# Editing a nanobody against an immunoglobulin I-set domain protein

The target, an immunoglobulin I-set domain-containing protein from Parachela: MSGMRKSPQITQKMSLHEAGDGSNLSIELRCTSHSEPQIAWLVNSAQVQDGGKYKLVFRKEGGADTYYASLTATGTTKNTSAPTKYEVRLRNDAGESMAWIQSFLG

The starting nanobody: EVQLVESGGGVVQPGGSLRLSCAASGSDFSIYNVAWYRQAPGKQRELVALIYDDGTTRSADSVKGRFTISRVNAKDTVYLQMNSLRPEDTALYYCYMQADVLFGPEDYWGQGTLVTVSS

Here is the predicted structure of the unmutated complex.
């Protein structure tokens, strides 16, 4: 059993904060990884990029091999017929980890 | 493996109330986000209400003020209290659980419980 090389390990699961007026939301998580992972955010299965509606943050934090990730979406509206799925994928040379959360806001 | 069992459906007159239950087994229920979905005949399944692992709730506008989702983690159970029922609430109601990211990216669905609202 190898103790050192693993896919990114999510250590703080996704948390979601929605503005009271429903006009924005933010999602954050933390992970550990032996090397800086590649990160992708998907909204309803379509990859999104930093800028415009989405602000994406990814940075190494203090403490060994710990990373912070967040997505903030602005100009959101409530979808009364289907949820919006927000997904993150984190990849290093040992593999990929993923997480998602659903909201009415999209 | 997580298993979800819904109960509490039935036939009720407009304006009536029902309480649905979703009992979970096979995992620590308190670490999951849980939802109720419904599907009426000939329609797509729609999200009705969510409860996050921190207890925060959200609901569709069509049921806001009438339906309340809640959880009792000690019983591994989520409830949907449905008040002021209308014929358009007639549907098969499903319990849904999002897999915890710490343990894998799997969706879990119950078999559904039927709610019929008719005069």
């Amino acid at each position: 059993m190898s103790g050192m090389r693993k896919s990114p390990q999510i250590t703080q699961k996704m948390s979601l904060h929605e503005a009271g007026d429903g006009s924005n939301l933010s999602i954050e998580l933390r992970c550990t990884s032996h090397s800086e992972p590649q990160i992708a955010w998907l909204v309803n299965s379509a990859q999104v990029q930093d800028g415009g509606k989405y602000k994406l943050v990814f940075r190494k934090e203090g403490g060994a091999d710990t990373y912070y990730a967040s997505l903030t979406a602005t100009g959101t509206t409530k979808n009364t017929s289907a949820p919006t799925k927000y997904e993150v994928r984190l990849r290093n040379d040992a593999g990929e980890s993923m997480a998602w959360i659903q909201s009415f806001l999209g | 493996e997580v298993q979800l069992v819904e109960s509490g459906g039935g036939v009720v007159q407009p304006g009536g109330s029902l309480r649905l239950s979703c009992a979970a087994s096979g995992s620590d229920f308190s670490i999951y986000n849980v939802a109720w979905y419904r599907q009426a005949p000939g329609k797509q399944r729609e999200l009705v209400a969510l409860i996050y692992d921190d207890g925060t709730t959200r609901s569709a506008d069509s049921v806001k003020g009438r339906f309340t989702i809640s959880r009792v983690n000690a019983k591994d159970t989520v409830y949907l209290q449905m008040n002021s029922l209308r014929p358009e609430d007639t549907a098969l109601y499903y319990c849904y659980m999002q897999a915890d990211v710490l343990f894998g990216p799997e969706d879990y669905w119950g078999q559904g419980t039927l709610v019929t609202v008719s005069s």

The site was mostly strand, including target Q9 to Q12, L16 to E18 and S97 to S103, with loop residues such as K13, K78 and F104. Initially, the binder's CDR3 lay against target I10 and M98 to W100, while CDR2 and the framework surrounded target F104.

All structures and binding effects described here were computed, not measured. Numbering is sequential along each chain rather than following an antibody scheme. Every step edited the binder, starting from the best design so far, called the baseline.

## Step 1: S to N at position 59, D to W at 100, L to P at 102

These three edits were predicted to be strongly deleterious. Binder S59 had made a backbone hydrogen bond to target K78, D100 had formed a salt bridge with target K13, and L102 had grazed target I10. The variant could not be placed reliably, so the cause was unclear.

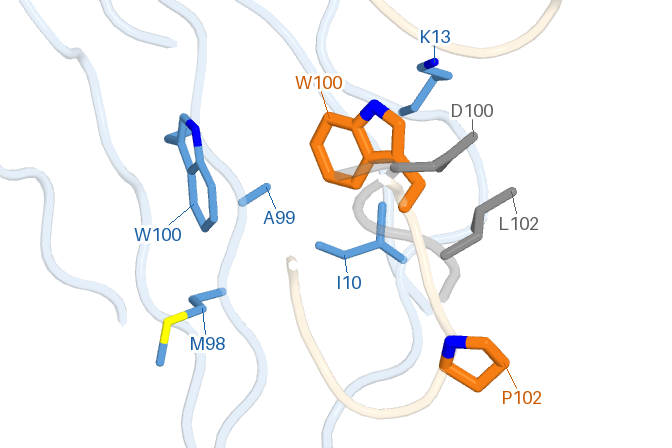
D to W at 100 and L to P at 102, overlaid on the earlier pose near target I10, K13 and W100, with old side chains gray, new ones orange and target residues blue. Only one of the repeated predictions is pictured each time, with dashes for its possible hydrogen bonds; the discussion ignores those that don't recur across predictions.

## Step 2: D to W at position 100, L to P at 102

This pair greatly underperformed in silico, again without a dependable pose. The edit at binder position 59 was therefore not needed for the loss.

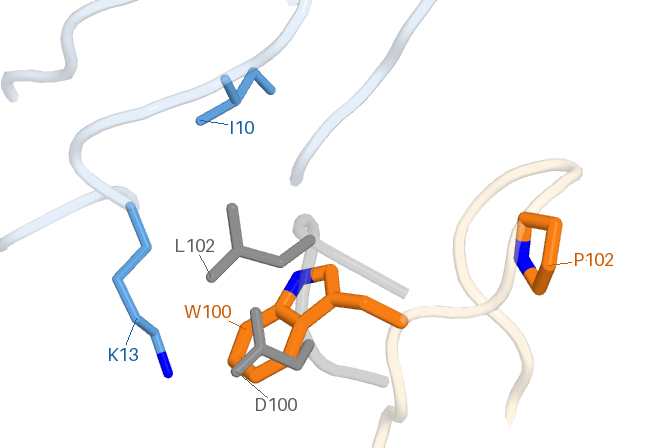
D to W at 100 and L to P at 102, overlaid on the earlier pose beside target I10 and K13.

## Step 3: S to N at position 59

With this CDR2 edit alone, predicted binding was weaker. Asparagine kept serine's backbone hydrogen bond to target K78, so the contacts did not explain the decline.

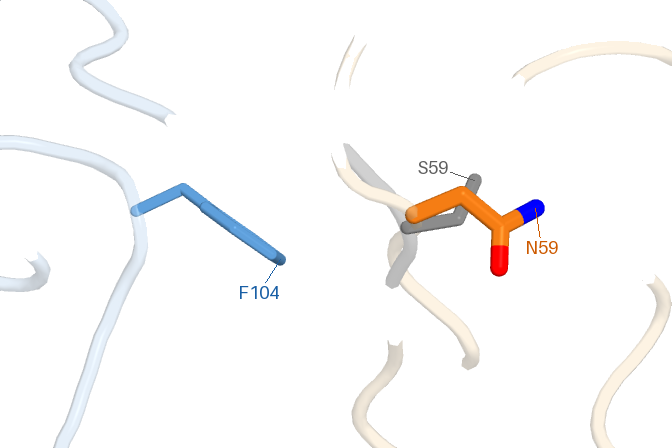
S to N at 59, with target F104.

## Step 4: D to W at position 100, V to T at 101

Predicted binding was much weaker after these CDR3 edits. They removed the charge that paired with target K13 and put a hydroxyl where valine had packed against target I10 and A99. No trustworthy pose emerged to show which mattered.

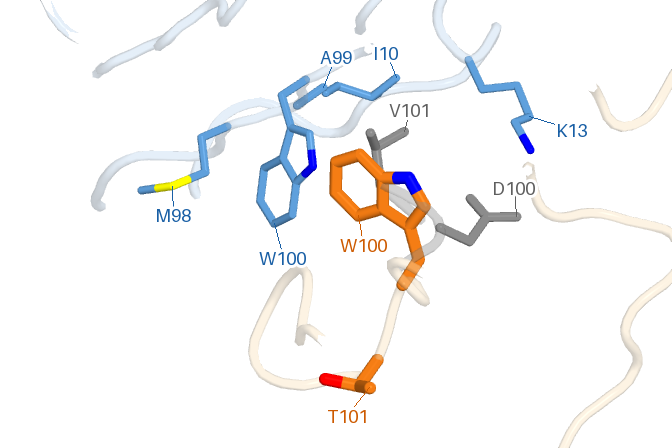
D to W at 100 and V to T at 101, overlaid on the earlier pose near target I10, K13 and A99.

## Step 5: L to Q at position 102, D to P at 107

The two edits underperformed badly in silico. Binder L102 had brushed target I10, and D107 had rested on target W100. Proline may have constrained the end of CDR3, but the pose was too uncertain to tell. The starting design remained the baseline.

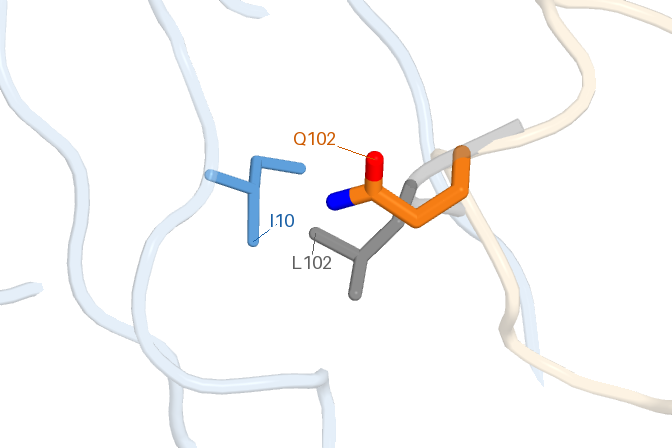
L to Q at 102, beside target I10.

## Step 6: L to P at position 102, P to T at 105, D to E at 107

Together these edits were predicted to be beneficial, and the variant became the baseline. Binder P102 formed a backbone-to-backbone hydrogen bond with target I10. At 105, proline had only packed against target M98 and W100; threonine hydrogen-bonded to the backbones of both and still packed on the tryptophan. Binder E107 kept aspartate's contact with target W100.

Elsewhere, binder F103 reached target Q9, and binder Y32 and D100 packed on target K13. Unlike proline, threonine has a backbone NH and a hydroxyl, which plausibly suited the target's strand backbone, though no edit was isolated.

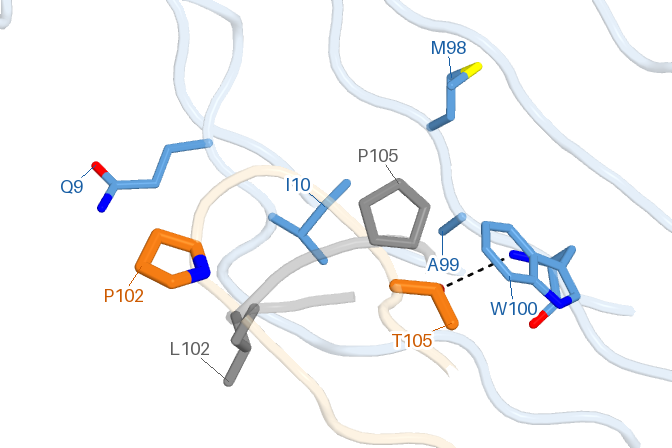
P to T at 105 and L to P at 102, with target Q9, I10 and M98 to W100.

## Step 7: D to W at position 100

This single edit outperformed the baseline in silico and was carried forward. Aspartate had by now only packed against target K13. Tryptophan covered target I10, T11 and K13 and hydrogen-bonded to the I10 backbone, as suits a broad ring bearing an NH. Binder Y32 gained a hydrogen bond to the target W100 backbone and binder Y52 one to target S103, while binder F103 left target Q9.

This design differed from the step 2 variant only at 105 and 107, suggesting that tryptophan's value depended on how the rest of CDR3 was seated.

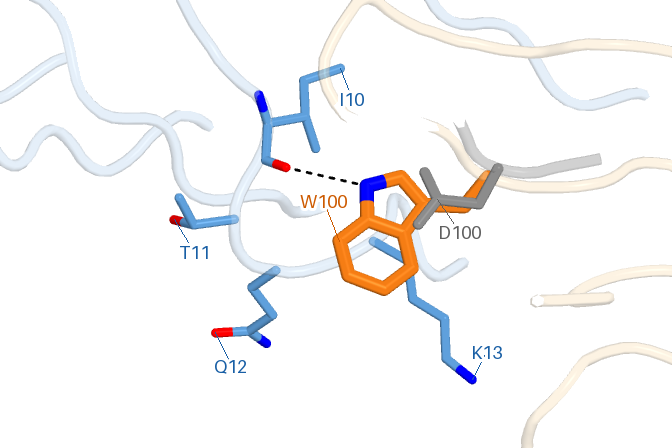
D to W at 100, against target I10 to K13.

## Step 8: R to N at position 58, V to T at 101

Predicted binding was stronger with this pair, and both edits were kept. In CDR2, arginine had formed a salt bridge with target E18. Asparagine hydrogen-bonded to both target E18 and K78 and still packed on target F104. A neutral amide may fit better between opposite charges than a cation does. Position 101 only skimmed target I10 before and after, but its share could not be separated. Binder Y32 also reached target M14, and F103 returned to target Q9.

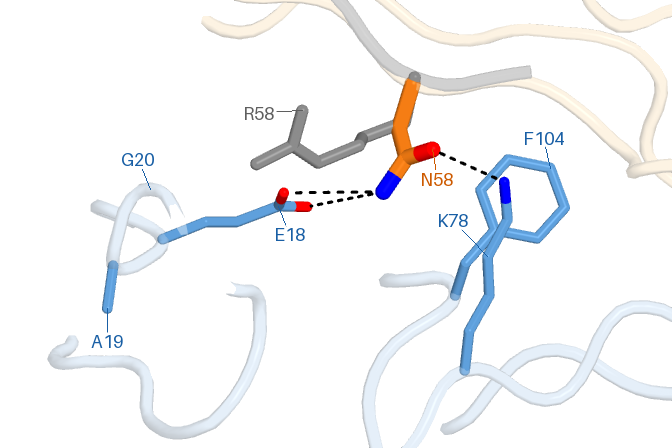
R to N at 58, among target E18, K78 and F104.

## Step 9: P to T at position 102, T to P at 105

Exchanging these residues was predicted to be deleterious. Binder T102 made no lasting contact, giving up target Q9 and I10. Binder P105 packed on target A99 and W100 but lost threonine's hydrogen bonds. Binder W100 also lost its bond to target I10, so CDR3 appeared less well anchored on both strands.

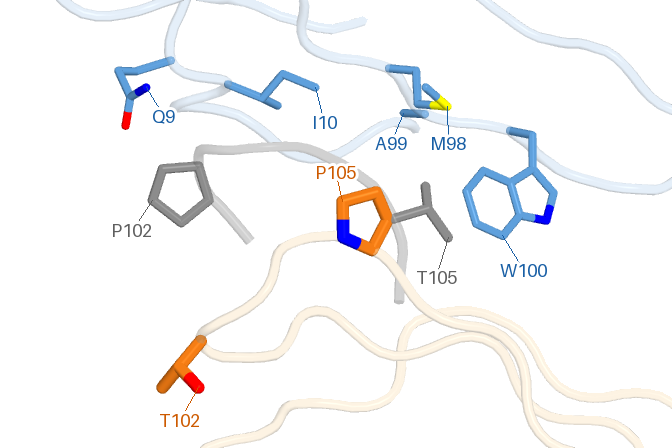
T to P at 105 and P to T at 102, with target Q9, I10 and M98 to W100.

## Step 10: S to V at position 59, P to S at 102

The variant underperformed sharply in silico. Binder V59 kept the backbone bond to target K78, but S102 lost proline's hold on target Q9 and I10, as did binder W100 its bond to I10 and F103 its contact with Q9. A new hydrogen bond from binder S30 to target K13 apparently did not compensate.

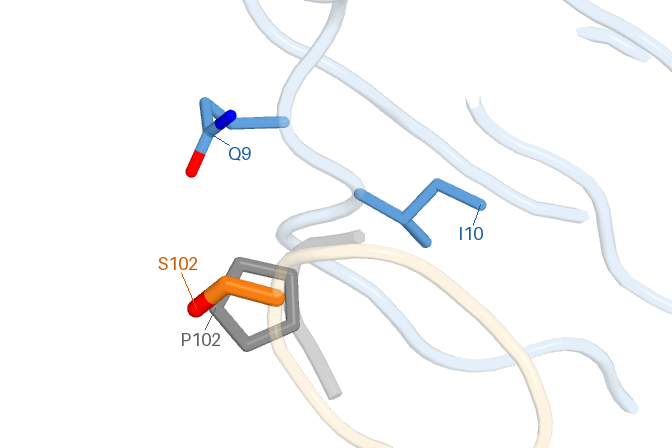
P to S at 102, beside target Q9 and I10.

## Step 11: S to I at position 30, S to G at 59, T to Y at 105

A large drop in predicted binding followed these edits. Binder S30 had lacked a stable contact, S59 had bonded to target K78, and T105 to target M98 and W100. Tyrosine may have been too bulky against that strand, but with three edits and no reliable pose, this remained conjecture.

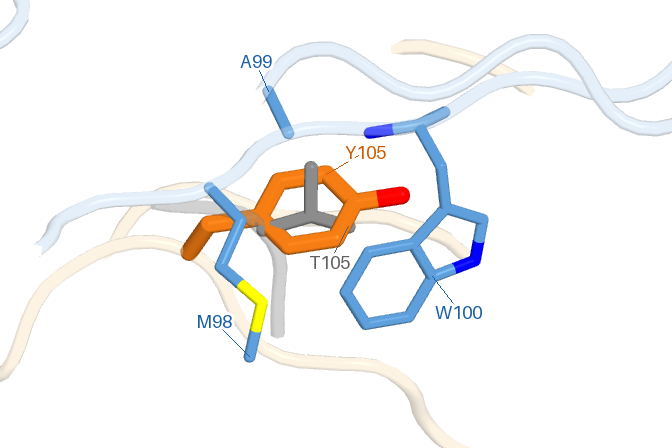
T to Y at 105, overlaid on the earlier pose by target M98 to W100.

## Step 12: Y to M at position 32, T to Q at 105

These edits were predicted to be neutral and were not adopted. In CDR1, tyrosine had touched target K13, M14 and I101 and bonded to the target W100 backbone; methionine touched only M14. Binder Q105 kept the bond to target W100 but lost the one to M98, and binder W100 lost its bond to target I10. Binder Q98 gained a bond to the target Q102 backbone, yet the contacts did not fully explain the tolerance.

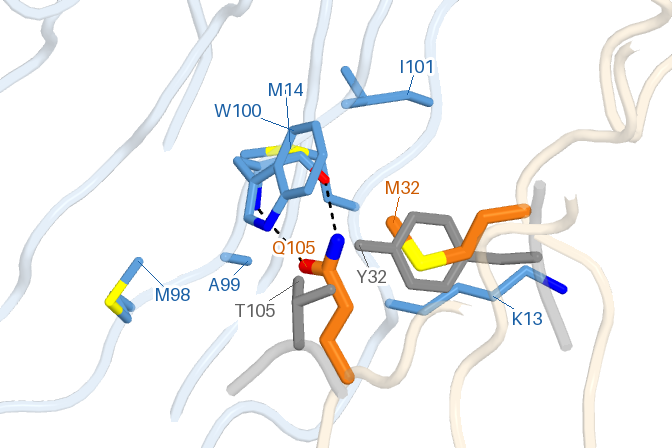
Y to M at 32 and T to Q at 105, with target K13, M14 and M98 to I101.

## Step 13: Y to F at position 32, N to K at 33

Predicted binding was far weaker with this CDR1 pair, and no credible pose was found. Phenylalanine lacks tyrosine's hydroxyl, but so did the methionine tolerated in step 12. Suspicion therefore fell more on lysine, which put a charge where asparagine had packed against hydrophobic target I101, although it was not tested alone.

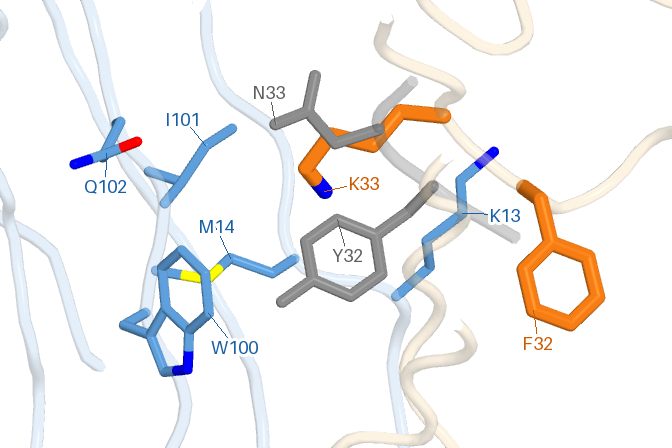
Y to F at 32 and N to K at 33, overlaid on the earlier pose near target K13, M14 and I101.

## Step 14: T to F at position 56, F to G at 103

The pair outperformed the baseline in silico and replaced it. In CDR2, threonine had made no consistent contact, whereas phenylalanine packed against target E18. In CDR3, glycine gave up packing on target Q9 for a backbone hydrogen bond to target S97. The added ring surface, glycine's backbone freedom, or both could have helped.

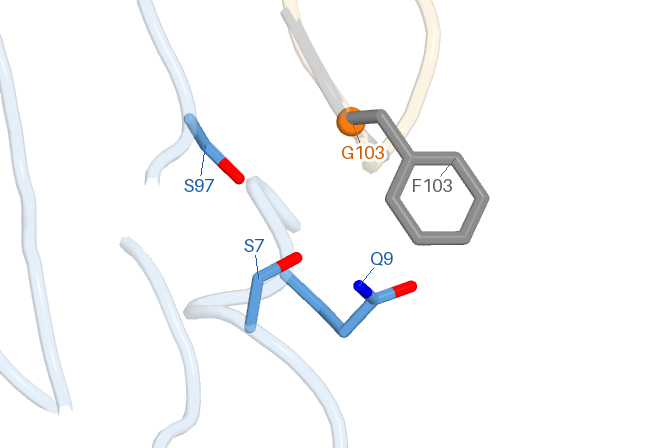
F to G at 103, with target S7, Q9 and S97.

## Step 15: Y to W at position 96

This edit was predicted to be deleterious. Tryptophan packed on target W100, which tyrosine had only grazed. However, binder Y32 lost target M14 and I101, and binder W100 lost its bond to target I10. The larger ring probably displaced its neighbors.

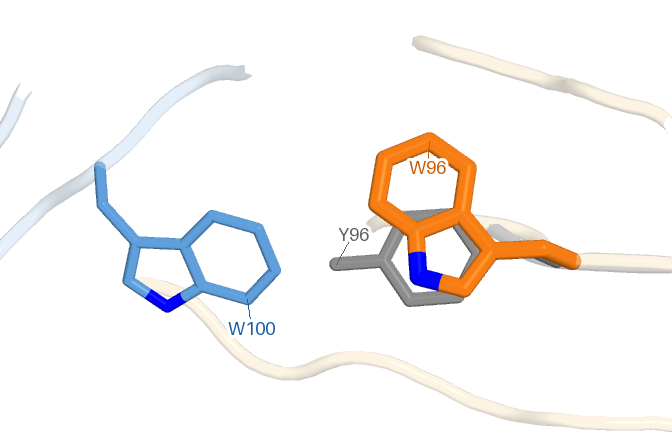
Y to W at 96, beside target W100.

## Step 16: P to S at position 102

On its own, this edit underperformed in silico. Serine kept the backbone bond to target I10 and hydrogen-bonded to target Q9, where proline had packed. Binder W100 nevertheless lost its bond to I10, suggesting that proline's rigidity helped position the tryptophan.

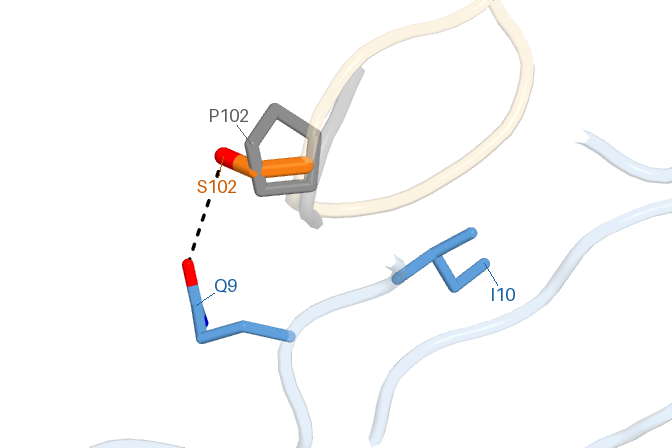
P to S at 102, with target Q9 and I10.

## Step 17: D to S at position 54, P to T at 102

These edits weakened predicted binding. Binder position 54 lost its faint contact with target L16 and H17. Binder T102 kept the backbone bond to target I10 but not the packing on Q9. As in every replacement of this proline, binder W100 lost its bond to I10.

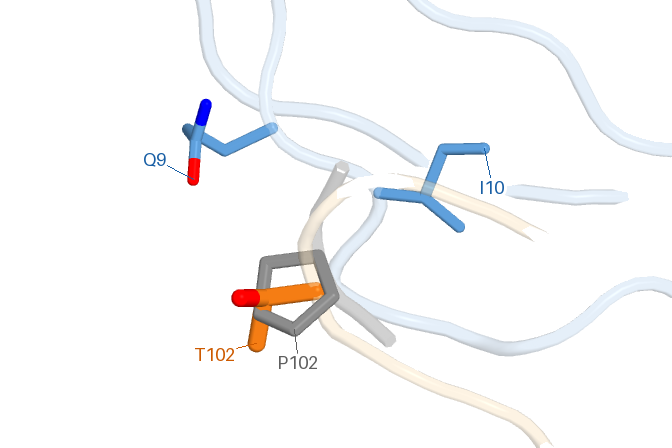
P to T at 102, with target Q9 and I10.

## Step 18: F to L at position 56, S to V at 59

Predicted binding was weaker with these CDR2 edits. Leucine still packed on target E18, and valine kept the backbone bond to target K78. The differences lay elsewhere: binder Y52 switched its hydrogen bond from target S103 to the Q102 backbone, Y32 left target I101, and binder W100 lost its bond to target I10. Either edit might have shifted the fit.

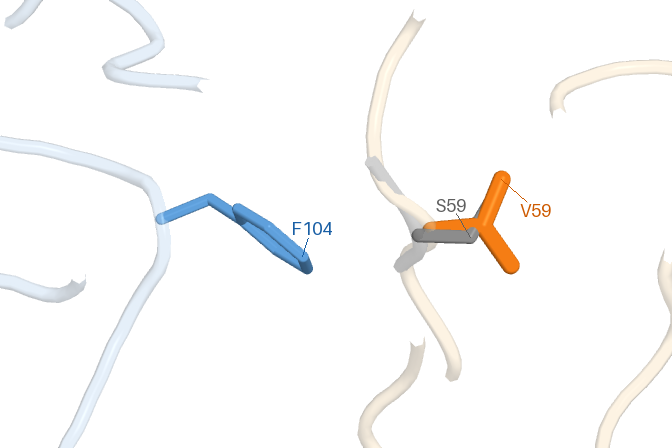
S to V at 59, with target F104.

## The final design

The best design came from step 14 and carried the edits of steps 6, 7, 8 and 14. It greatly outperformed the starting nanobody in silico, and its interface was predicted with confidence.

Its sequence: EVQLVESGGGVVQPGGSLRLSCAASGSDFSIYNVAWYRQAPGKQRELVALIYDDGFTNSADSVKGRFTISRVNAKDTVYLQMNSLRPEDTALYYCYMQAWTPGGTEEYWGQGTLVTVSS

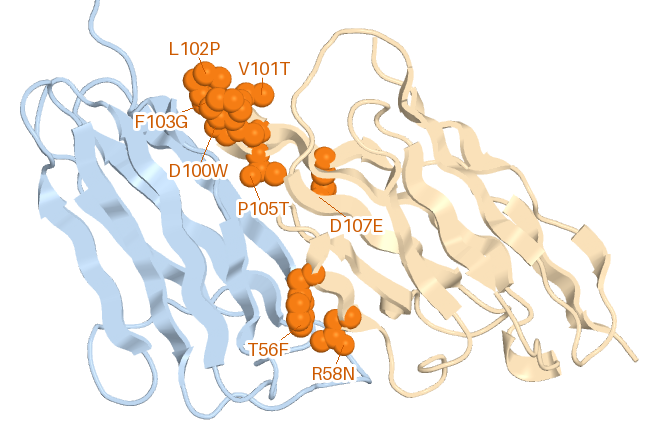
The final complex, with the target pale blue, the binder pale orange and side chains that differ from the start as orange spheres.

## What this target wants from a binder

The predictions favored a CDR3 hydrogen-bonded along two target strands. Against target Q9 to K13, that meant a rigid proline at binder 102 and a tryptophan at 100, the latter helping only after the loop had been reworked. Against target S97 to W100, it meant glycine at binder 103 and a hydrogen-bonding residue such as threonine at 105.

In CDR2, the favored design had a neutral amide at 58 between target E18 and K78, an aromatic ring at 56, and serine at 59. Binder Y52 over target L16 and I101, salt bridges from D53 to target K13 and D61 to target K78, and packing by L47, L50 and A60 on target F104 persisted but were never edited.

The predictions disfavored replacing binder P102 or S59 and enlarging Y96. Proline or tyrosine at 105 and lysine at 33 were also suspect, though judged only alongside other edits. A new local contact was generally not favored when it came at the cost of neighboring hydrogen bonds to the target's backbone.